Mutating a minibinder against proteasome assembly chaperone 4

The target was proteasome assembly chaperone 4 from Caenogastropoda, possibly one domain of the protein: MEGNDETNVESIHPLISVHNFEDNILGNQIYFHVIKLSESFHICVGTAAVMKNMAVAMQTKYNKGSASGNALFGDAGDTVSLNMAQKLAQKTGKQVFVSCSVPYDQNLIPLVEKRISDEIKSHPQHF

The starting binder had 74 residues: DIEELFDIELNTDDTVFIIEEEDVEELIRKLKTVDSEIRKDLAELLFYLLKNAKFPFADKEESIMKELREIKNQ

Here is the predicted structure of the unmutated complex.
Amino acid sequence: MEGNDETNVESIHPLISVHNFEDNILGNQIYFHVIKLSESFHICVGTAAVMKNMAVAMQTKYNKGSASGNALFGDAGDTVSLNMAQKLAQKTGKQVFVSCSVPYDQNLIPLVEKRISDEIKSHPQHF
Amino acid sequence: DIEELFDIELNTDDTVFIIEEEDVEELIRKLKTVDSEIRKDLAELLFYLLKNAKFPFADKEESIMKELREIKNQ
Repeated sequence: MEGNDETNVESIHPLISVHNFEDNILGNQIYFHVIKLSESFHICVGTAAVMKNMAVAMQTKYNKGSASGNALFGDAGDTVSLNMAQKLAQKTGKQVFVSCSVPYDQNLIPLVEKRISDEIKSHPQHF
Repeated sequence: DIEELFDIELNTDDTVFIIEEEDVEELIRKLKTVDSEIRKDLAELLFYLLKNAKFPFADKEESIMKELREIKNQ
């Protein structure tokens, strides 16, 4: 039993892993697909697993209440993915990639963001 | 195998994403210009997408693998 607990070492070994969840929000069935990366995560959010936009953000070193972001691809006017990435990076202190196909709706988007925040609090190991 | 390229083990499900070839090409271009702290994780994300994307990247896969290998060697 000298190599004991190597299974525990494997269980904490960093892996690319996937976490899926869903919710009905204001009558919309929203799917969430999280890809945990080595030091960050990506989340795809929408009614289908379609990546039409992507942005990345990370917390700035001078103001932990804000985050710097870049659009990676998609419509030049995609502020939803970028804004969501910035908010999640601010909340988590991590680099965050977001691909959101949920169209802007001033009532829907905040609830979608809250649902993601709640999942991060409940199951932080997936992010 | 892509897993050997990054010395990581994928724990994936069978969810398949739909992403346009043009957008994959843009991500590859971004790998060359983004900060190094973004580049590694973006390459890992591309690695996952190549395994799980719905449409074929066959004529681009070799180029993408070359870019990912170069990032690993940095």

The site was a largely hydrophobic stretch of the target's strands, including Ile35, Met54, Val56, Leu72, Phe73 and Phe97, bordered by loops. The binder's second strand hydrogen-bonded, backbone to backbone, with target Ala49 and Met51. Its first helix lay against target Phe73, and its second ran from target Gln95 past the Leu37–Ser40 loop toward Ile16.

All structures and outcomes here were computed, and none was confirmed by experiment. Each mutant was made from, and compared with, the best design so far, called the parent.

1. V16L+E26D. Binder Val16 grazed target Ala49, and binder Glu26 rested on target Phe73. The mutant was predicted to be neutral. Leu16 stayed just as peripheral, while the shorter Asp26 hardly reached the ring, suggesting that this contact contributed little. The parent was kept.

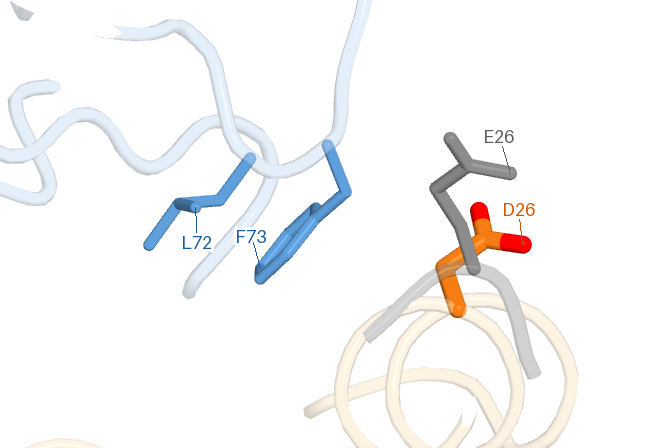
E26D beside target Leu72 and Phe73, with the old side chain gray, the new one orange and target residues blue, as in all close-ups. Only one of the repeated predictions is pictured each time, with dashes for its possible hydrogen bonds; the text follows the consensus of the predictions, so the two can differ.

2. V16T+E44K. Binder Val16 was changed along with Glu44, which hydrogen-bonded to the backbone and side chain of target Ser38. The predicted effect was neutral. Thr16 still skimmed target Ala49, and Lys44 kept the bond to the serine side chain, plausibly because a hydroxyl can partner either charge.

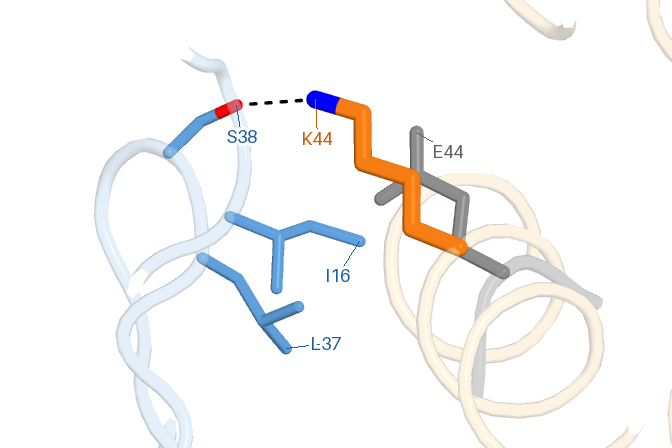
E44K with target Ile16, Leu37 and Ser38.

3. T15M+E44R. Binder Thr15 lay against target His33, and binder Glu44 held target Ser38. This pair was also predicted to be neutral. Met15 extended to target Ala49 and Arg44 bonded to Ser38, but the longer reach brought no net gain.

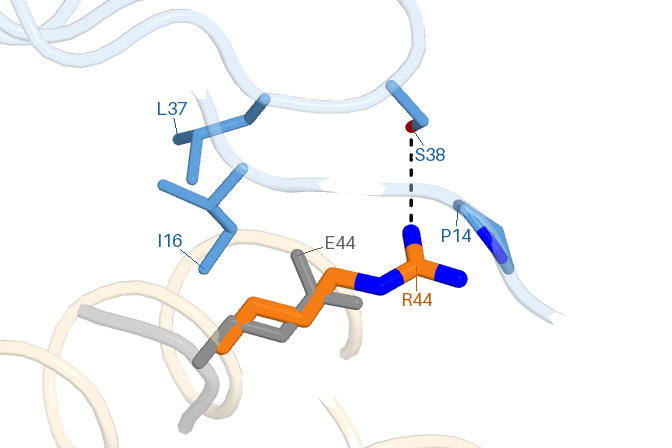
E44R with target Pro14, Ile16, Leu37 and Ser38.

4. F17N+L49E. Binder Phe17 touched target His33, Cys44 and Met51, and binder Leu49 also met Met51. The mutations were predicted to be deleterious. Both new residues contacted only Met51, and binder Lys30 and Tyr48 lost their hydrogen bonds to the target. Placing polar groups against a hydrophobic patch was probably costly, though either mutation could have been responsible.

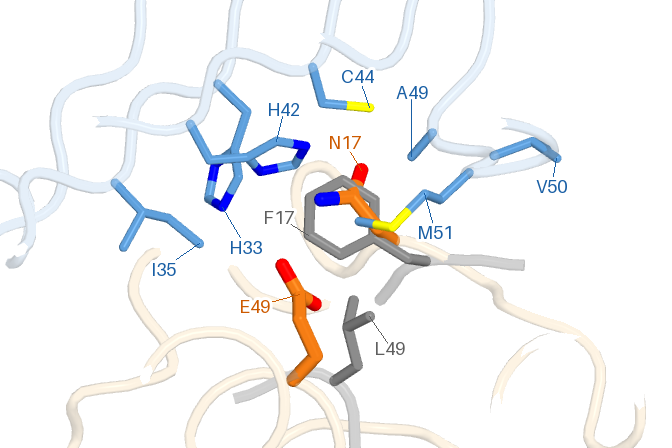
F17N+L49E with target His33, Ile35, His42, Cys44, Ala49, Val50 and Met51.

5. L10V+E44R. Binder Leu10 had no stable partner on the target, while binder Glu44 bonded to target Ser38. The prediction was neutral. Val10 found target Ile16, and Arg44 added target Pro14 while holding Ser38. These peripheral additions apparently counted for little, and the starting design remained the parent.

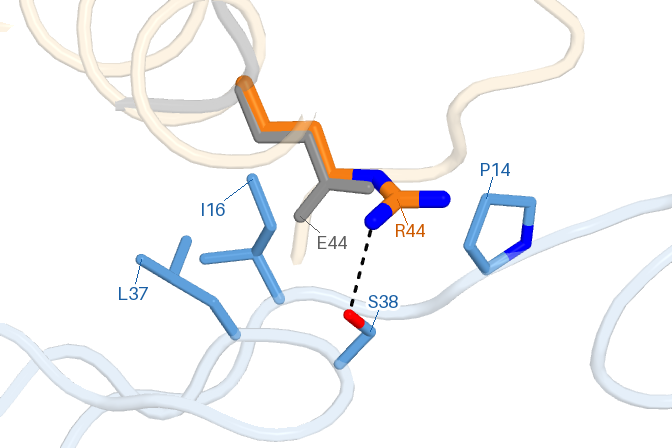
E44R with target Pro14, Ile16, Leu37 and Ser38.

6. F17I+D41N. Binder Phe17 sat on target His33, Cys44 and Met51; binder Asp41 lay against target Leu37, Ser40 and Phe97 and hydrogen-bonded to Ser40 and Gln95. The mutant was predicted to be beneficial and became the parent. Ile17 contacted target His33, Ala49 and Met51, while Asn41 stayed on Phe97 and kept the Gln95 bond. Removing a charge beside an aromatic ring may have helped, as may a strand-favoring isoleucine, but the two were not tested separately.

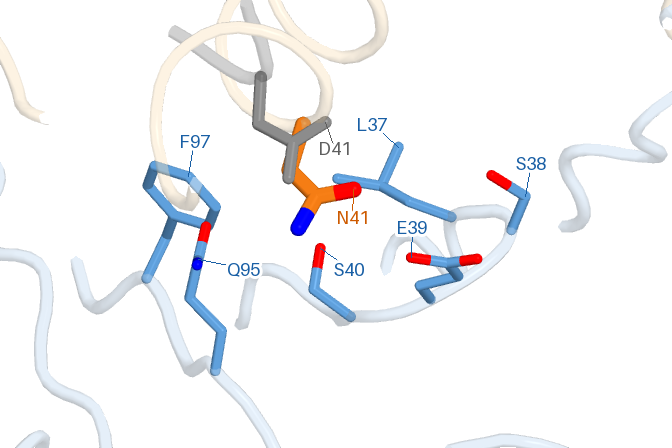
D41N with target Leu37, Ser38, Glu39, Ser40, Gln95 and Phe97.

7. I8Y+I38H. Binder Ile8 touched target Ile16, and binder Ile38 nestled among target Val56, Gln95 and Phe97. The combination was predicted to be deleterious. Tyr8 made no lasting contact, and His38 gave up Phe97 while gaining target Met58 and a hydrogen bond to Gln95. The new bond seemingly could not repay the lost aliphatic packing.

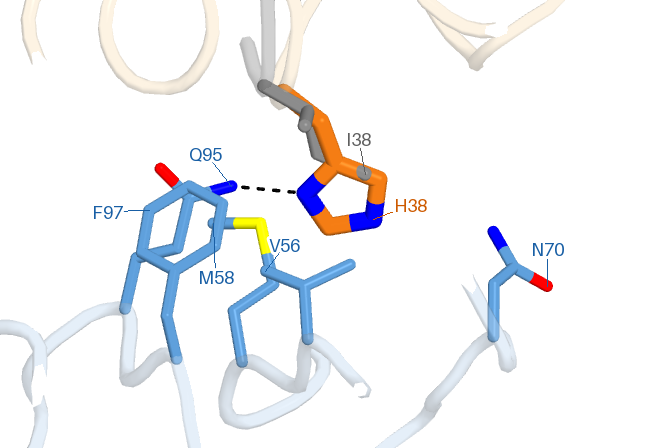
I38H with target Val56, Met58, Asn70, Gln95 and Phe97.

8. E9Y+E44I. Binder Glu9 made no consistent target contact, and binder Glu44 bonded to target Ser38. The predicted outcome was neutral. Tyr9 remained unengaged, and Ile44 exchanged hydrogen bonding for packing against target Ile16 and Leu37. Binder Asn41 picked up the Ser38 backbone, perhaps compensating.

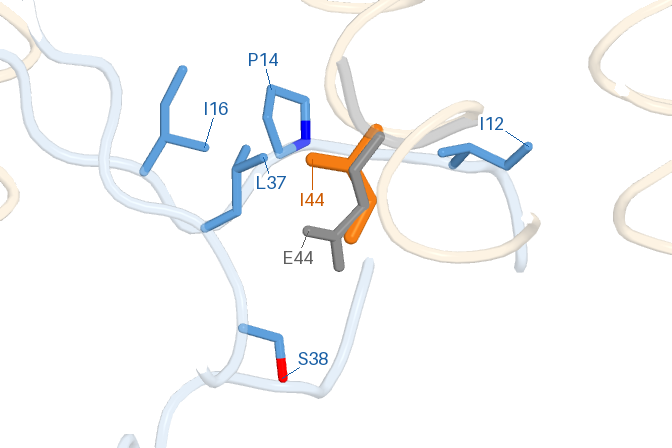
E44I with target Ile12, Pro14, Ile16, Leu37 and Ser38.

9. V16A+E44L. Binder Val16 sat at the fringe of target Ala49, and binder Glu44 was paired with target Ser38. The mutant was predicted to be neutral, so the parent stood. Ala16 remained marginal, Leu44 turned to target Leu15 and Ile16, and binder Asn41 again bonded to the Ser38 backbone. This edge seemed to accept polar and nonpolar partners alike.

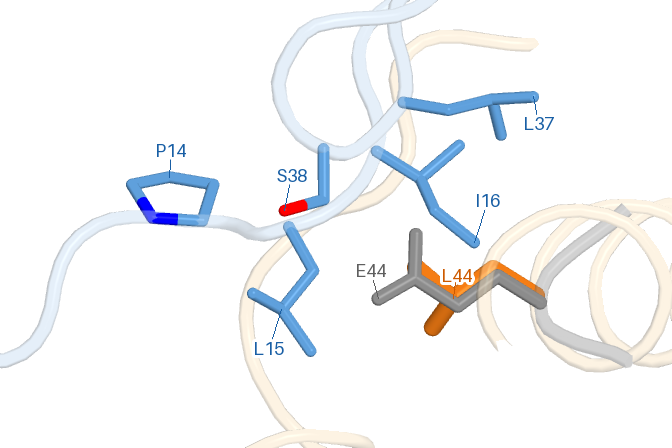
E44L with target Pro14, Leu15, Ile16, Leu37 and Ser38.

10. I18R+L49F. Binder Ile18 made the backbone bonds to target Ala49 and Met51 and leaned on target Val50; binder Leu49 touched Met51. The pair was predicted to be beneficial and was carried forward. Arg18 kept the backbone bonds but left Val50, while Phe49 spanned target Met51 and Met54. Elsewhere, binder Leu10 settled on target Val18, and binder Thr12 bonded to target Asn20. Aromatic rings pack well against methionine, a plausible source of the gain, although neither mutation was isolated.

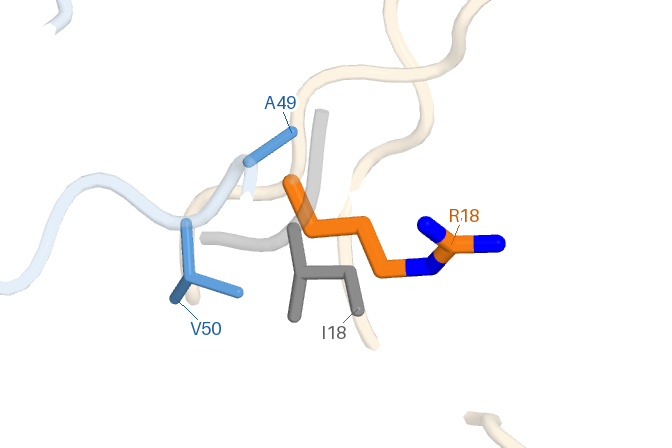
I18R with target Ala49 and Val50.

11. T12S+V16T. Binder Thr12 hydrogen-bonded to target Asn20, and binder Val16 brushed target Ala49. The predicted effect was deleterious. Ser12 lost its hold despite retaining a hydroxyl, binder Thr15 left target His33, and Thr16 stayed marginal. V16T had been tolerated in mutant 2, so the likelier cause was that serine left the binder's loop less well ordered.

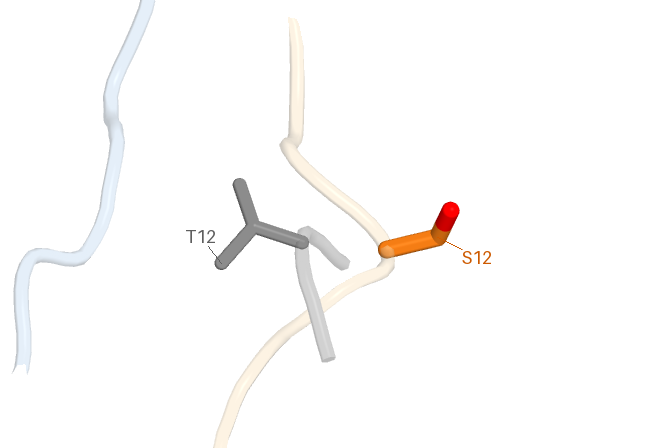
T12S, with the old binder laid onto the new pose and no target residue close enough to be drawn.

12. V34L+E44K. Binder Val34 lightly touched target Asn70 and Leu72, while binder Glu44 now lay against target Leu37 as well as bonding to Ser38. The mutant was predicted to be deleterious. Leu34 packed against Leu72 and Lys44 kept only its bond to the Ser38 side chain, while binder Leu10, Thr12 and Thr15 lost target contacts. Since E44K had been tolerated earlier, either the bulkier leucine disturbed the fit or this parent depended more on Glu44.

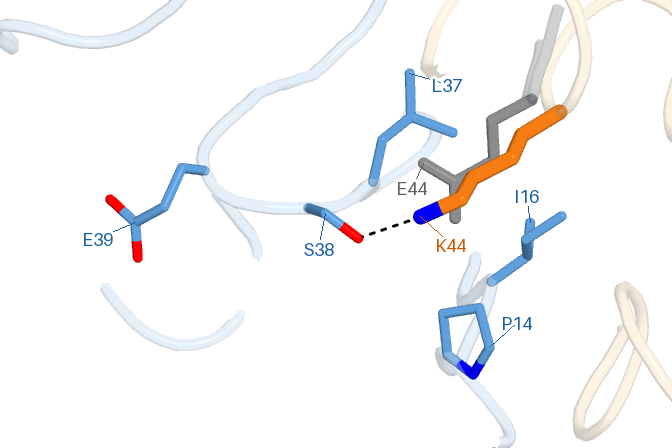
E44K with target Pro14, Ile16, Leu37, Ser38 and Glu39.

13. D23E+L27R. Binder Asp23 rested on target Phe73, and binder Leu27 sat among target Met54, Leu72 and Phe73. These mutations were predicted to be strongly deleterious. Glu23 left the ring and only grazed target Lys52. Arg27 bonded to the backbone of target Met51 but abandoned Met54 and Leu72. A charged group probably suited this hydrophobic cluster poorly.

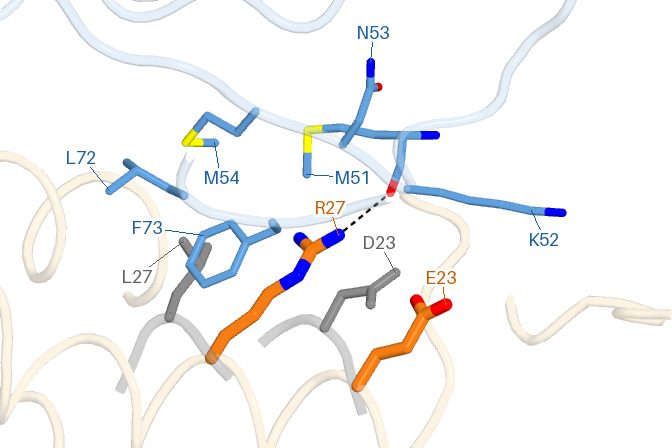
D23E+L27R with target Met51, Lys52, Asn53, Met54, Leu72 and Phe73.

14. R18K+N41Q. Binder Arg18 supplied the backbone bonds to target Ala49 and Met51, and binder Asn41 bonded to target Gln95 beside Ser40 and Phe97. Though chemically conservative, the pair was predicted to be strongly deleterious. Lys18 kept the backbone bonds, but Gln41 switched its bond to the backbone of target Ser38, and binder Leu10 and Thr12 lost target Val18 and Asn20. The longer amide may have fitted badly, but the contacts did not fully explain so large a drop.

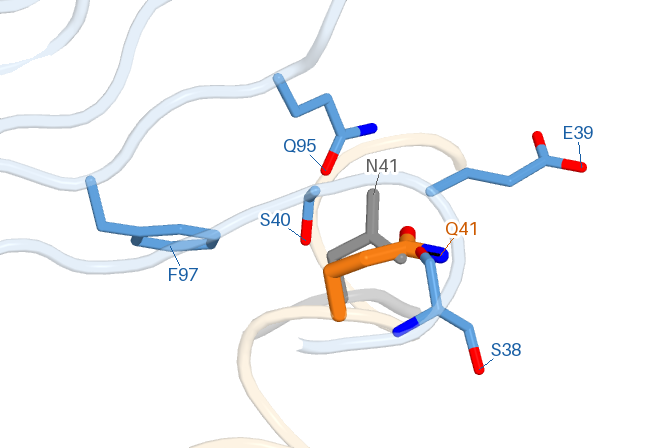
N41Q with target Ser38, Glu39, Ser40, Gln95 and Phe97.

15. R18L+E44L. Binder Arg18 paired with the backbone of target Ala49 and Met51, and binder Glu44 engaged target Leu37 and Ser38. The prediction was deleterious. Leu18 kept the pairing and regained target Val50, Leu44 touched only target Leu15, and binder Leu10 and Thr12 again left target Val18 and Asn20. With E44L tolerated in mutant 9, this hinted that arginine mattered at position 18, although its contacts did not show why.

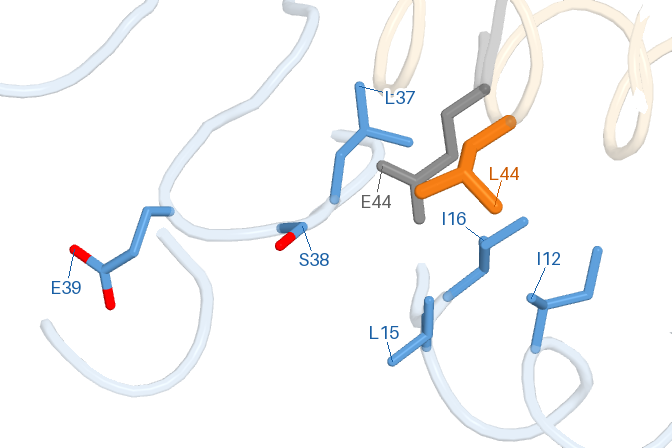
E44L with target Ile12, Leu15, Ile16, Leu37, Ser38 and Glu39.

16. L10G+L27M. Binder Leu10 covered target Val18 and His33, and binder Leu27 contacted target Met54, Leu72 and Phe73. The mutant was predicted to be deleterious. Gly10 held nothing, Met27 lost Leu72, and the binder shifted on the target. Glycine removes a side chain and tends to loosen a strand, so either mutation might have unsettled the pose.

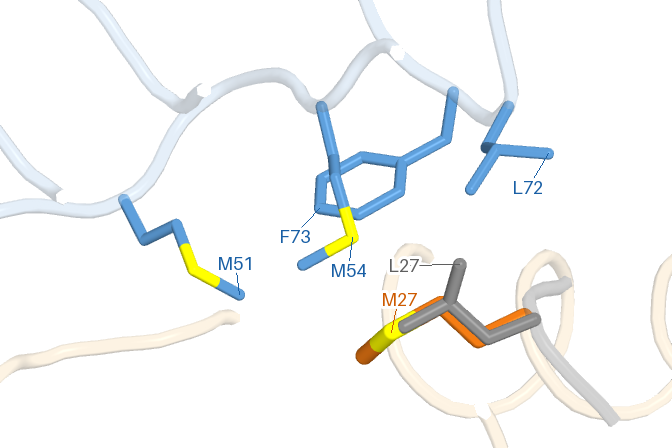
L27M with target Met51, Met54, Leu72 and Phe73.

17. L27F+R69Y. Binder Leu27 occupied the target's Met54, Leu72 and Phe73 cluster, whereas binder Arg69 had no regular target contact. The predicted outcome was strongly deleterious. Phe27 traded Leu72 for target Met51, and binder Ile19 lost Phe73; a new salt bridge from binder Asp23 to target Lys52 did not compensate. The ring was probably too bulky, though the unengaged Tyr69 could have affected the fold.

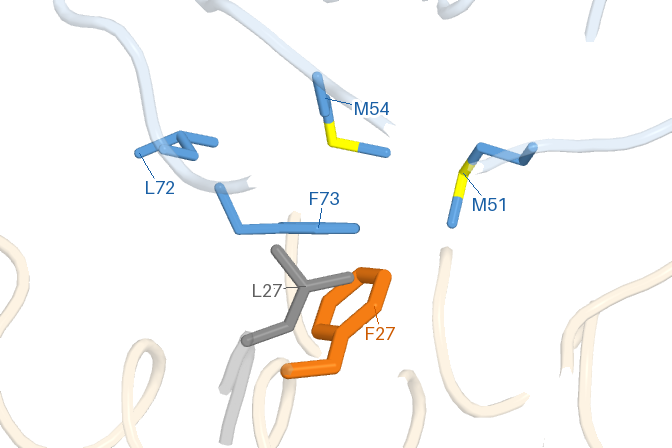
L27F with target Met51, Met54, Leu72 and Phe73.

18. N41Y+K51R. Binder Asn41 bonded to target Gln95 and touched Ser40 and Phe97, while binder Lys51 had no steady partner on the target. The pair was predicted to be deleterious. Tyr41 kept those neighbors and added target Glu39 but lost the hydrogen bond, and Arg51 stayed unengaged. A compact polar side chain seemed to suit position 41 better than a large ring.

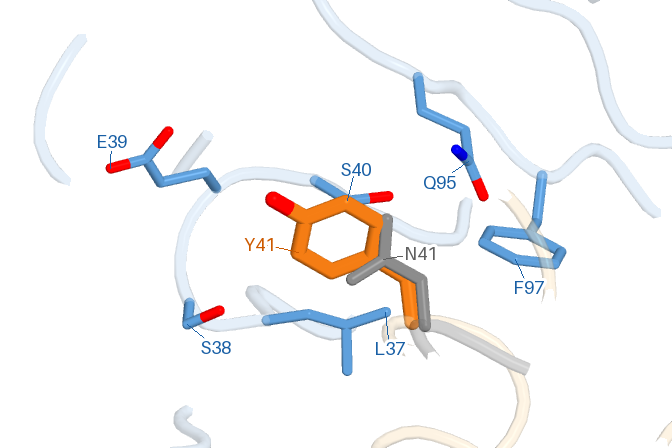
N41Y with target Leu37, Ser38, Glu39, Ser40, Gln95 and Phe97.

19. D23V+E37K. Binder Asp23 lay on target Phe73; binder Glu37 touched target Met58 and bonded through its backbone to target Gln95. The mutant was predicted to be strongly deleterious. Val23 and Lys37 preserved those contacts, but binder Leu10, Ile19 and Leu27 lost target Val18, Phe73 and Leu72, respectively. The local contacts offered no explanation; valine's poor fit in helices or the charge reversal may have contributed.

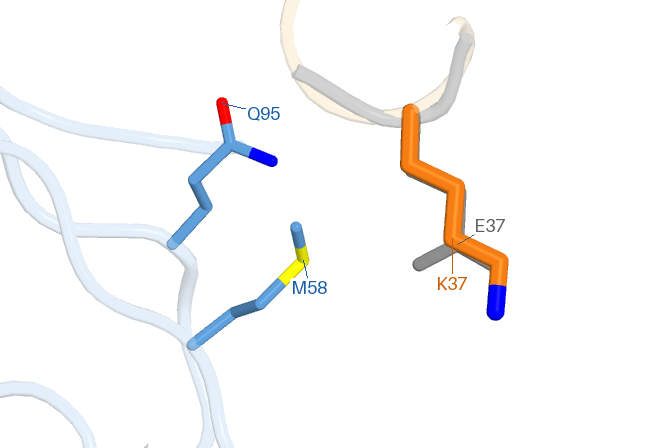
E37K with target Met58 and Gln95.

The best design was mutant 10, carrying F17I+I18R+D41N+L49F: DIEELFDIELNTDDTVIRIEEEDVEELIRKLKTVDSEIRKNLAELLFYFLKNAKFPFADKEESIMKELREIKNQ

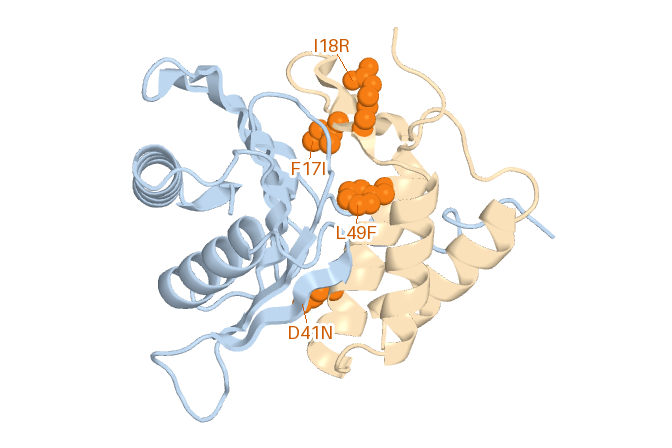
The final complex, with the target pale blue, the binder pale orange and side chains that differ from the start as orange spheres.

This design was predicted to be far better than the start, with a confidently modelled interface. Because mutations came in pairs, preferences at single positions remained inferences.

The predictions favored a hydrophobic center: binder Ile17 and Phe49 around target Met51, binder Leu27 against target Met54, Leu72 and Phe73, and binder Ile38 on target Val56 and Met58. Binder Ile19, Leu42, Leu45 and Tyr48 completed this surface but were never varied. Around it, they favored backbone pairing with target Ala49 and Met51 through binder Arg18, and a short neutral amide at binder position 41 for target Gln95. Binder Leu10 on target Val18 and binder Thr12 on target Asn20 appeared worth preserving, since every later mutant lost at least one of these contacts and fared worse.

Binder position 16 was permissive on the earlier parents, as was 44, though Glu44 remained the safer choice on the last. The predictions argued against polar or charged side chains at binder positions 17, 27, 38 and 49, larger ones at 27 and 41, trimming 10 or 12, and replacing Arg18 or Asp23.